Tuning a nanobody against a BolA family protein

How do you cover a surface that is both charged and greasy? This site on a BolA family transcriptional regulator from Gammaproteobacteria puts arginine and lysine beside aromatic and aliphatic side chains. A binder has to shield the hydrophobic parts from water without leaving buried charges unpaired.

The target sequence: MDPQQIEAILNDNLPLSFVKADGDGSHFQVIAVGDCFDGVSRIKKQKMIYGPLQEHISSGALHALTIKTFTEAQWQKDKKLMFPDLG

The starting binder, a 119-residue nanobody: QVQLAETGGGLVQPGGARTLSCAASESTFRYLDMGWYRQAPGKPRELVAEIEIGGTTYYGDSLKGRFTISRDNAANTVNLQMNNLAPEDTALYYCNALLIVDYRLYEYWGQGTQVTVSS

Predicted structure:
């Protein structure tokens, strides 16, 4: 399973404005942005991401997943704090 | 490069209070979501509290009201205030940090600090 497959599954199942997946074939990391996360508990957000991916977790195609979610407002507000000037 | 150092563990009497602190590298601290997880013997690791870069906090369902997470930017630490401790709170407490750089998410864990509520 590759990061682009994860992105496609999540986009197909959740109304996201942005998704970015990365990984090394065993562990994957996901950033997901969408107002579907507004007012939602942390546990519910985890279930919203894991649900569409559950078949691949069960089959062993996806082993481990670290998740960070944003609403659109949080994304716009926090972008300047999350992308340090590396130059 | 994120290095996490937990302090504040130890023995506590039932009903007591304790503050755990997690120090992060000065150069990365302001970019971190940080939090606390715990693992009791024979149980899965569970979320205790998390504080995001922007200050939003989350708590584990069974822990809200007794535990408070806060961010101390002057000390480059995230603190967990634990009140009214009970034997059920005995666990190894881990600091956790998430860093986003260039649209990639990195996760870091501390070594853990033991909190034991006397039984």

Numbering runs sequentially along each chain, with no antibody scheme. All structures and effects here are model predictions, untested at the bench. Every swap is in the binder, and each mutant is compared with the baseline, the best design so far.

Y31F+E52F changes Y31 in CDR1, which rests on target L81 and P84, and E52 in CDR2, which salt-bridges target K68. The predicted verdict is greatly reduced binding. The mutant has no reliable docked position. Phenylalanine cannot replace a carboxylate beside a lysine, a plausible cause, though Y31 also loses its hydroxyl.

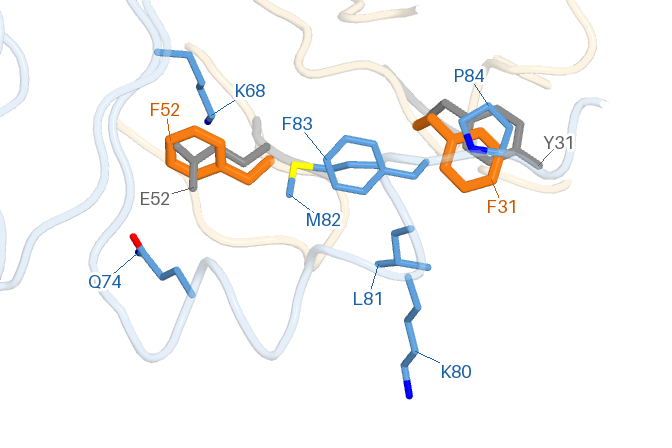
E52F and Y31F overlaid on the baseline pose near target K68, L81 and P84, with old side chains gray, new ones orange and target residues blue. Only one of the repeated predictions is pictured each time, with dashes for its possible hydrogen bonds; the text follows the consensus of the predictions, so the two can differ.

Y31S+R104N+L105E alters Y31 along with CDR3, where R104 lies against target D22 and L105 sits on the strand residues Q29, I31, T66 and K68. The modelled consequence is weakened binding, with the pose uncertain. Putting a charge against target I31 may be costly, but so may losing a ring and an arginine.

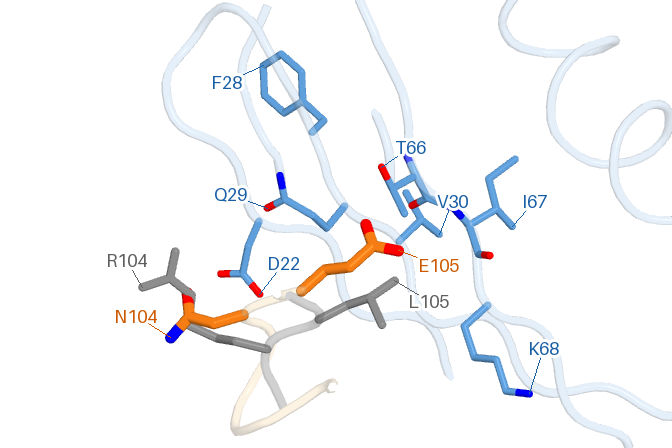
L105E and R104N overlaid on the baseline pose near target D22, Q29, T66 and K68.

Y31M+D33E replaces the ring on target L81 and P84 and lengthens D33, a CDR1 salt-bridge partner of target K68. Relative to the baseline, it lowers predicted affinity. No dependable contacts emerge. The charge is conserved, so I suspect the acid's reach or the missing ring.

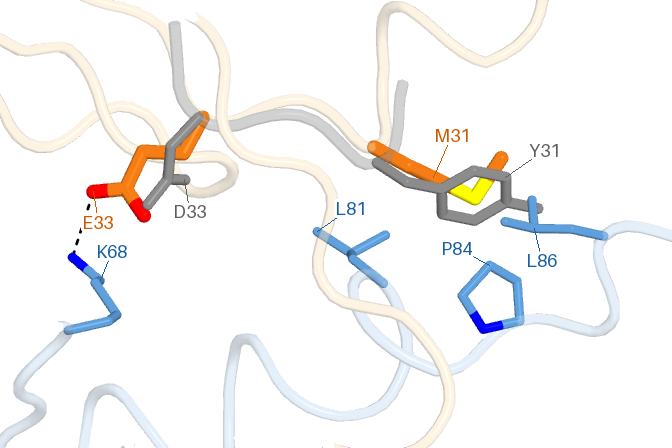
Y31M and D33E with target K68, L81 and P84.

In G54E+Y58N+V101N, G54 only grazes target D78, and V101 brushes target M82 and L86. Y58, in CDR2, leans on target R42 and hydrogen-bonds to K45. Predicted affinity goes down, and the model cannot place the binder with confidence. A new acid near target D78 could be repelled, though the swaps cannot be separated.

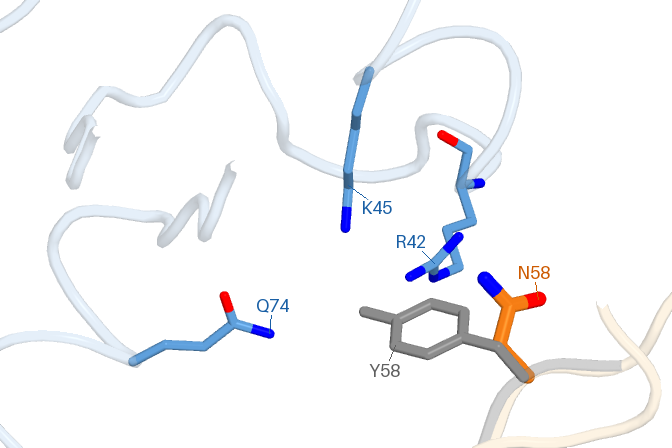
Y58N overlaid on the baseline pose near target R42 and K45.

Y58F+Y103G removes the hydroxyl from that same Y58 and the whole side chain from Y103, which lies against target F18, W75 and F83. If you make these swaps, binding is expected to go down. The docking is unresolved. Glycine would leave that aromatic patch uncovered and loosen CDR3, which seems the likelier cost.

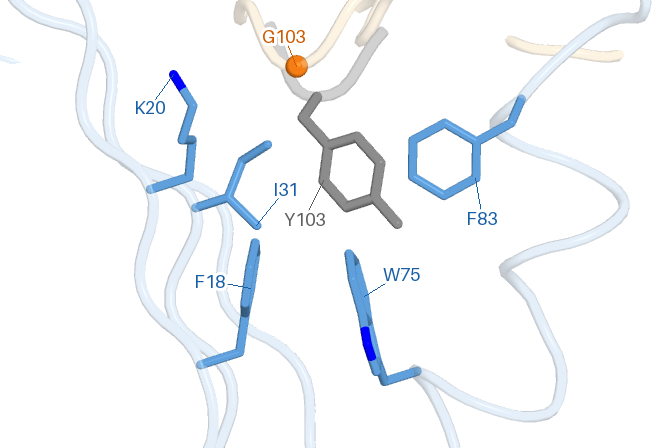
Y103G overlaid on the baseline pose near target F18, W75 and F83.

Y31F+L105Y changes the residue on target L81 and P84 and enlarges the leucine lying across target Q29, I31, T66 and K68. The computed verdict is reduced binding, without a trustworthy pose. Tyrosine may be too bulky against the strands. Y31F has not appeared alone, so its share is unknown.

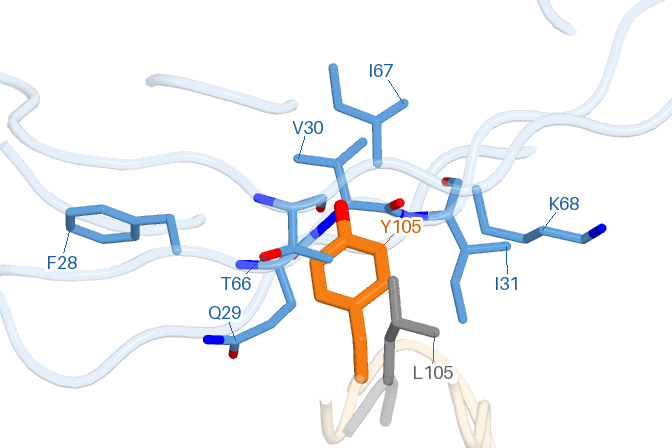
L105Y overlaid on the baseline pose near target Q29, I31, T66 and K68.

I53L+L98K+Y103F involves I53 on target L81, L98 at the edge of target T66, and Y103 on the aromatic patch. The predicted consequence is strengthened binding, and this becomes the baseline. F103 keeps target F18 and W75, though F83 drops away in this model. L53 now just skims target D78, while K98 packs on target T66, close to the like charge of R42. Binder L32 gains target M82, and D33 adds packing on target K68. Better seating of CDR1 may help, but no single swap can take the credit.

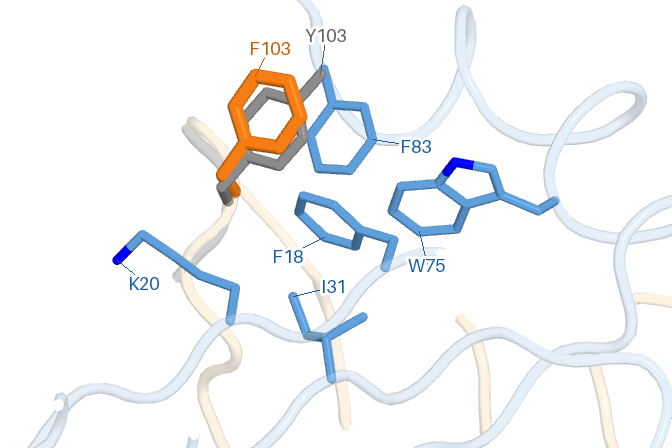
Y103F with target F18, W75 and F83.

R30F+Y58K replaces R30, a CDR1 residue in faint contact with target L81, and Y58, which rests on target R42. Against the new baseline, it sharply lowers predicted affinity. No convincing complex forms in the model. Lysine would face target R42 and K45, so repulsion is a reasonable guess, with the ring at 30 an unknown.

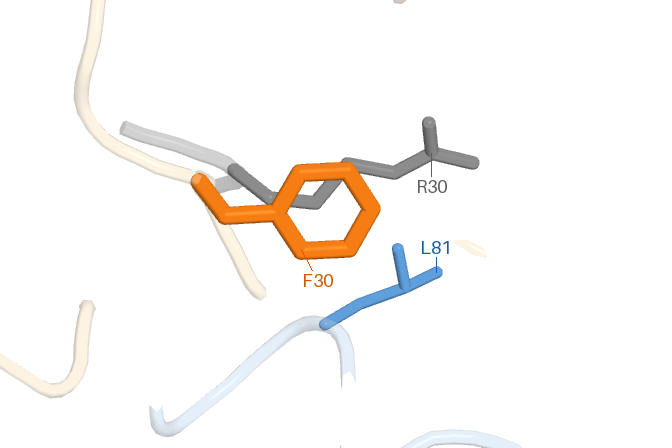
R30F overlaid on the baseline pose near target L81.

L53Y+V101L enlarges two residues: L53 hardly reaches target D78, and V101 has no persistent contact. Predicted affinity goes down steeply, and the pose is unreliable. Crowding is possible, but such sparse contacts do not explain the result.

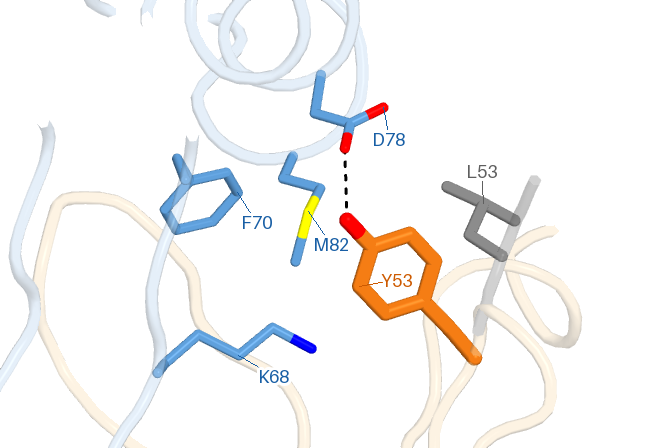
L53Y with target K68, F70, D78 and M82.

T57A+D102G trims T57 in CDR2, which has no regular partner, and D102 in CDR3, which brushes target F83. If you make this pair, expected binding drops a long way, with no settled pose. Direct contacts say little here. Glycine might unsettle the loop that presents F103.

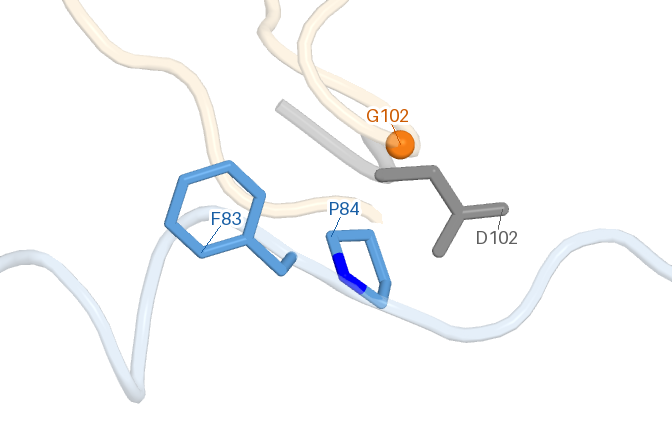
D102G with target F83 and P84.

E50D+Y58E+K98R changes the binder residues around target R42: E50 in CDR2 salt-bridges it, Y58 packs on it, and K98 sits nearby on target T66. The predicted verdict is much reduced binding. The model finds no secure arrangement. Aspartate may fall short of the bridge, and arginine brings a bulkier cation beside target R42. The added acid does not rescue the combination.

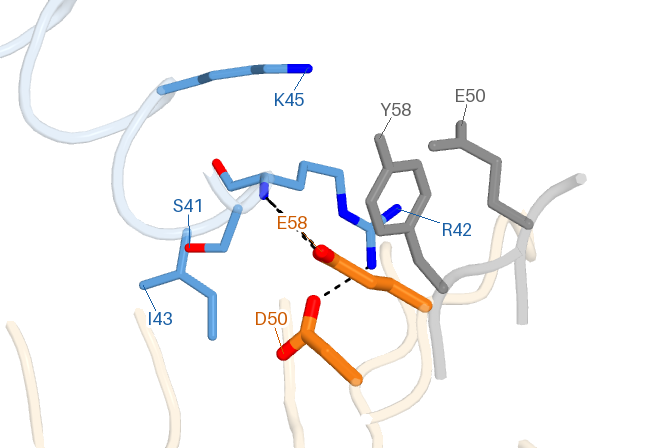
Y58E and E50D with target R42 and K45.

Y58E+L105M pairs that swap beside target R42 with a change to L105, which now touches target Q29, I31, T66, I67 and K68. The computed consequence is greatly weakened binding, and the contacts are indeterminate. Flexible methionine may fit the strands less snugly than leucine. Both mutants carrying Y58E fare badly, so opposite charge alone seems insufficient there.

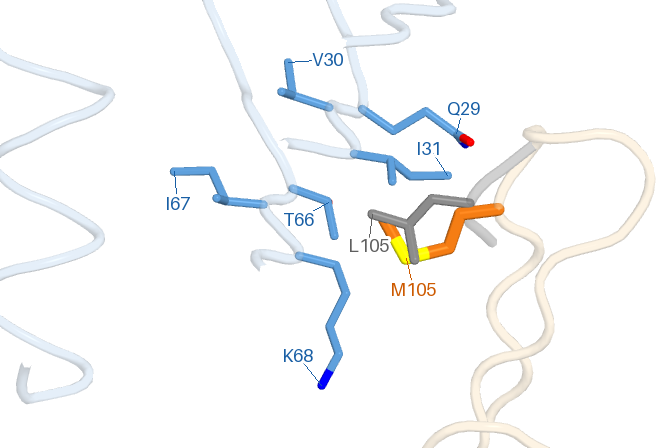
L105M with target Q29, I31, T66, I67 and K68.

F29L+L32V shrinks two CDR1 residues: F29, with no lasting target contact, and L32, on target K68 and M82. Compared with the baseline, it raises predicted affinity, and both swaps are carried forward. V32 keeps those partners and adds target F70, L29 grazes target L81 and M82, and L53 settles onto target D78. Smaller hydrophobic side chains may let the loop sit closer.

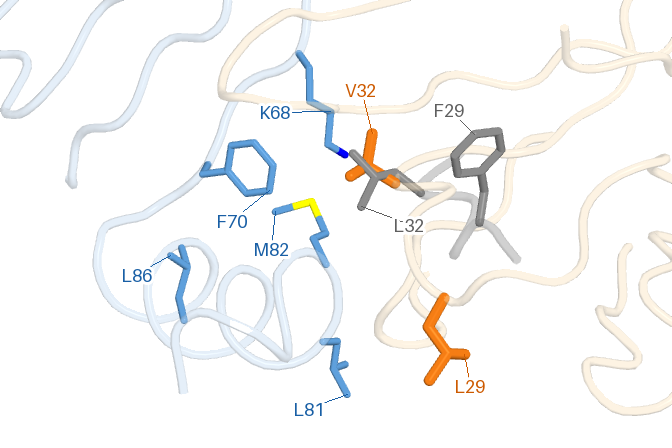
L32V and F29L with target K68, F70, L81 and M82.

T28S+R30I stays in CDR1, where T28 makes no steady contact and R30 now lightly touches target M82. Predicted affinity goes up, giving a new baseline. S28 remains off the interface, while I30 packs on target M82. A compact hydrophobic group probably suits methionine better than arginine does, although the serine could contribute indirectly.

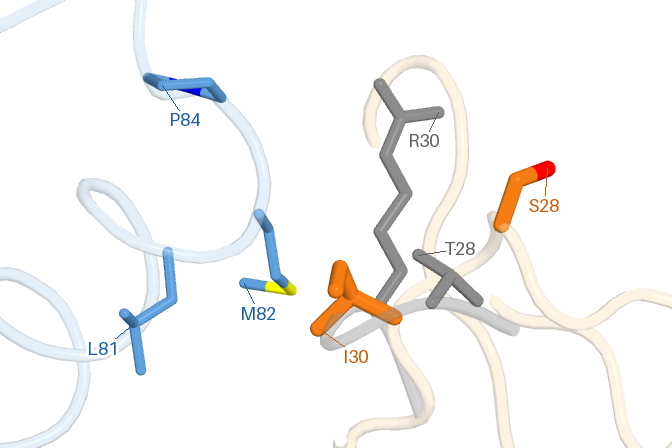
R30I and T28S with target L81, M82 and P84.

D33Q+E50Q turns two acids into amides: D33, bridged to target K68, and E50, bridged to target R42. If you make these swaps, modelled binding falls heavily, and no clear pose remains. Amides can hydrogen-bond but cannot balance a positive charge, so the lost salt bridges are the likely reason.

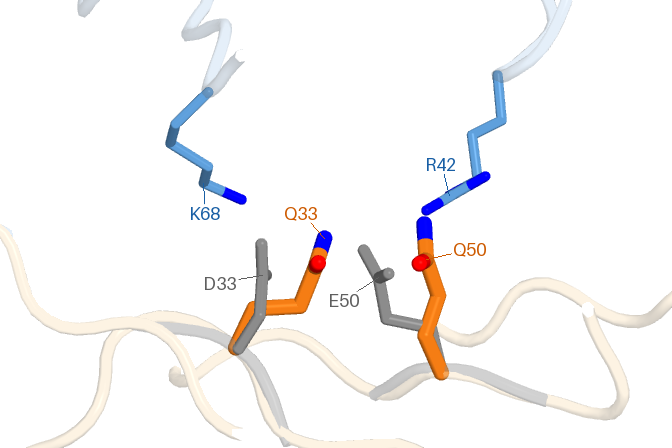
D33Q and E50Q overlaid on the baseline pose near target R42 and K68.

Y58S+L99V shrinks Y58, which in this baseline packs on target R42 and hydrogen-bonds to K45, and L99, a CDR3 residue without a stable contact. The predicted verdict is improved binding, and both swaps stay. S58 still touches target R42 but loses the hydrogen bond, V99 stays off the target, and L53 gives up target L81. Meanwhile E52 gains a salt bridge to target K45, and E50 adds packing on target R42. Serine may make room for those acids. The ring at 58 appears dispensable, so its loss alone is a poor explanation for the earlier drops.

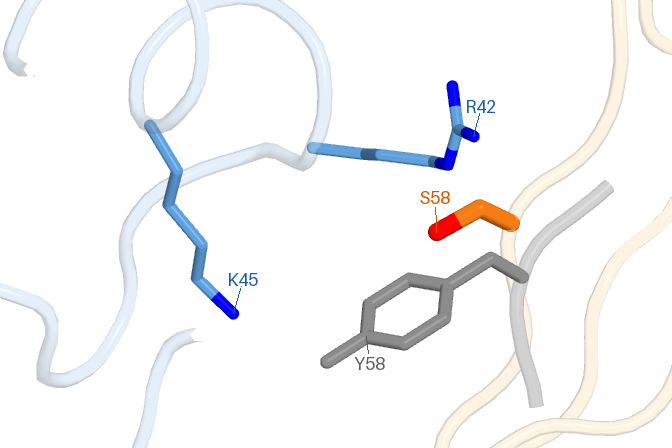
Y58S with target R42 and K45.

D33N+F103L changes the acid paired with target K68 and the ring that currently contacts target F18, W75 and F83. The expected consequence is severely weakened binding, with the binder's placement in doubt. Asparagine keeps the size but loses the charge, and leucine stays hydrophobic but loses the flat ring. Either could be responsible.

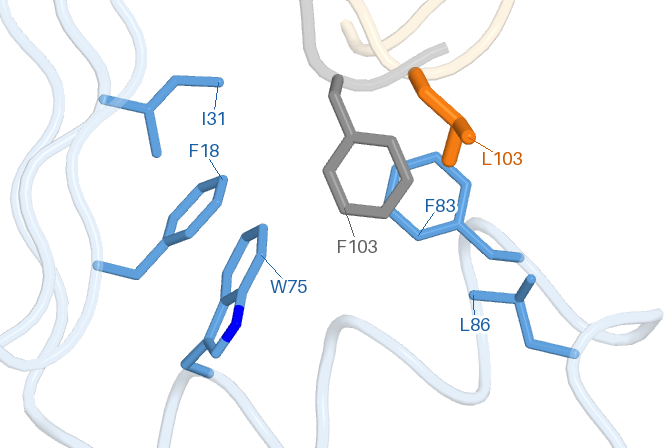
F103L overlaid on the baseline pose near target F18, W75 and F83.

The best design overall carries T28S+F29L+R30I+L32V+I53L+Y58S+L98K+L99V+Y103F. It is predicted to bind far better than the start, with a confidently modelled interface.

Its sequence: QVQLAETGGGLVQPGGARTLSCAASESSLIYVDMGWYRQAPGKPRELVAEIELGGTTSYGDSLKGRFTISRDNAANTVNLQMNNLAPEDTALYYCNAKVIVDFRLYEYWGQGTQVTVSS

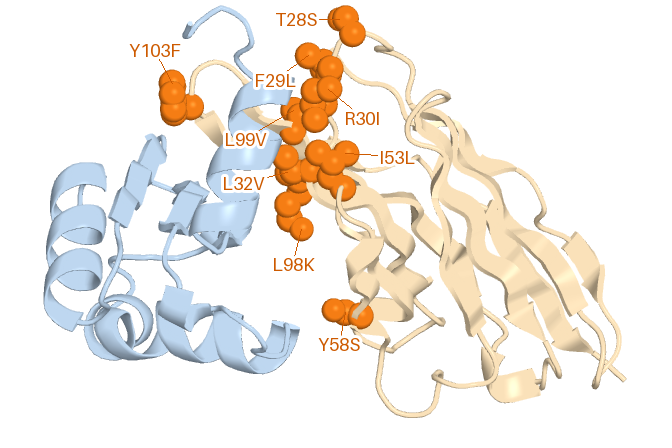
The final complex, with the target pale blue, the binder pale orange and side chains that differ from the start as orange spheres.

So what does this target want? The predictions favor acids facing its basic residues: binder D33 for target K68, E50 for R42, and E52 for both K45 and K68. Framework Y37 and L47 also hold target R42, and a small serine at 58 fits beside it.

For the hydrophobic surface, they favor compact I30 and V32 against target M82, I100 across target I31, F70, M82 and F83, and an aromatic ring at 103 against target F18, W75 and F83. Leucine at 105 covers the strands, flanked by R104 salt-bridging target D22 and E107 hydrogen-bonding to target T66. The final model tolerates K98 near target R42 and R104 near target K20, but that is no reason to add more like charges.

The predictions argue against neutralizing or resizing those acids, putting a charge at 58, removing the ring at 103, or replacing L105. Be cautious too with extra bulk at 53 or 101, glycine at 102, and swaps of Y31, although Y31 is not among the final model's main contacts. Every mutant combines swaps, so these are patterns across designs, and the effect of each swap alone remains uncertain.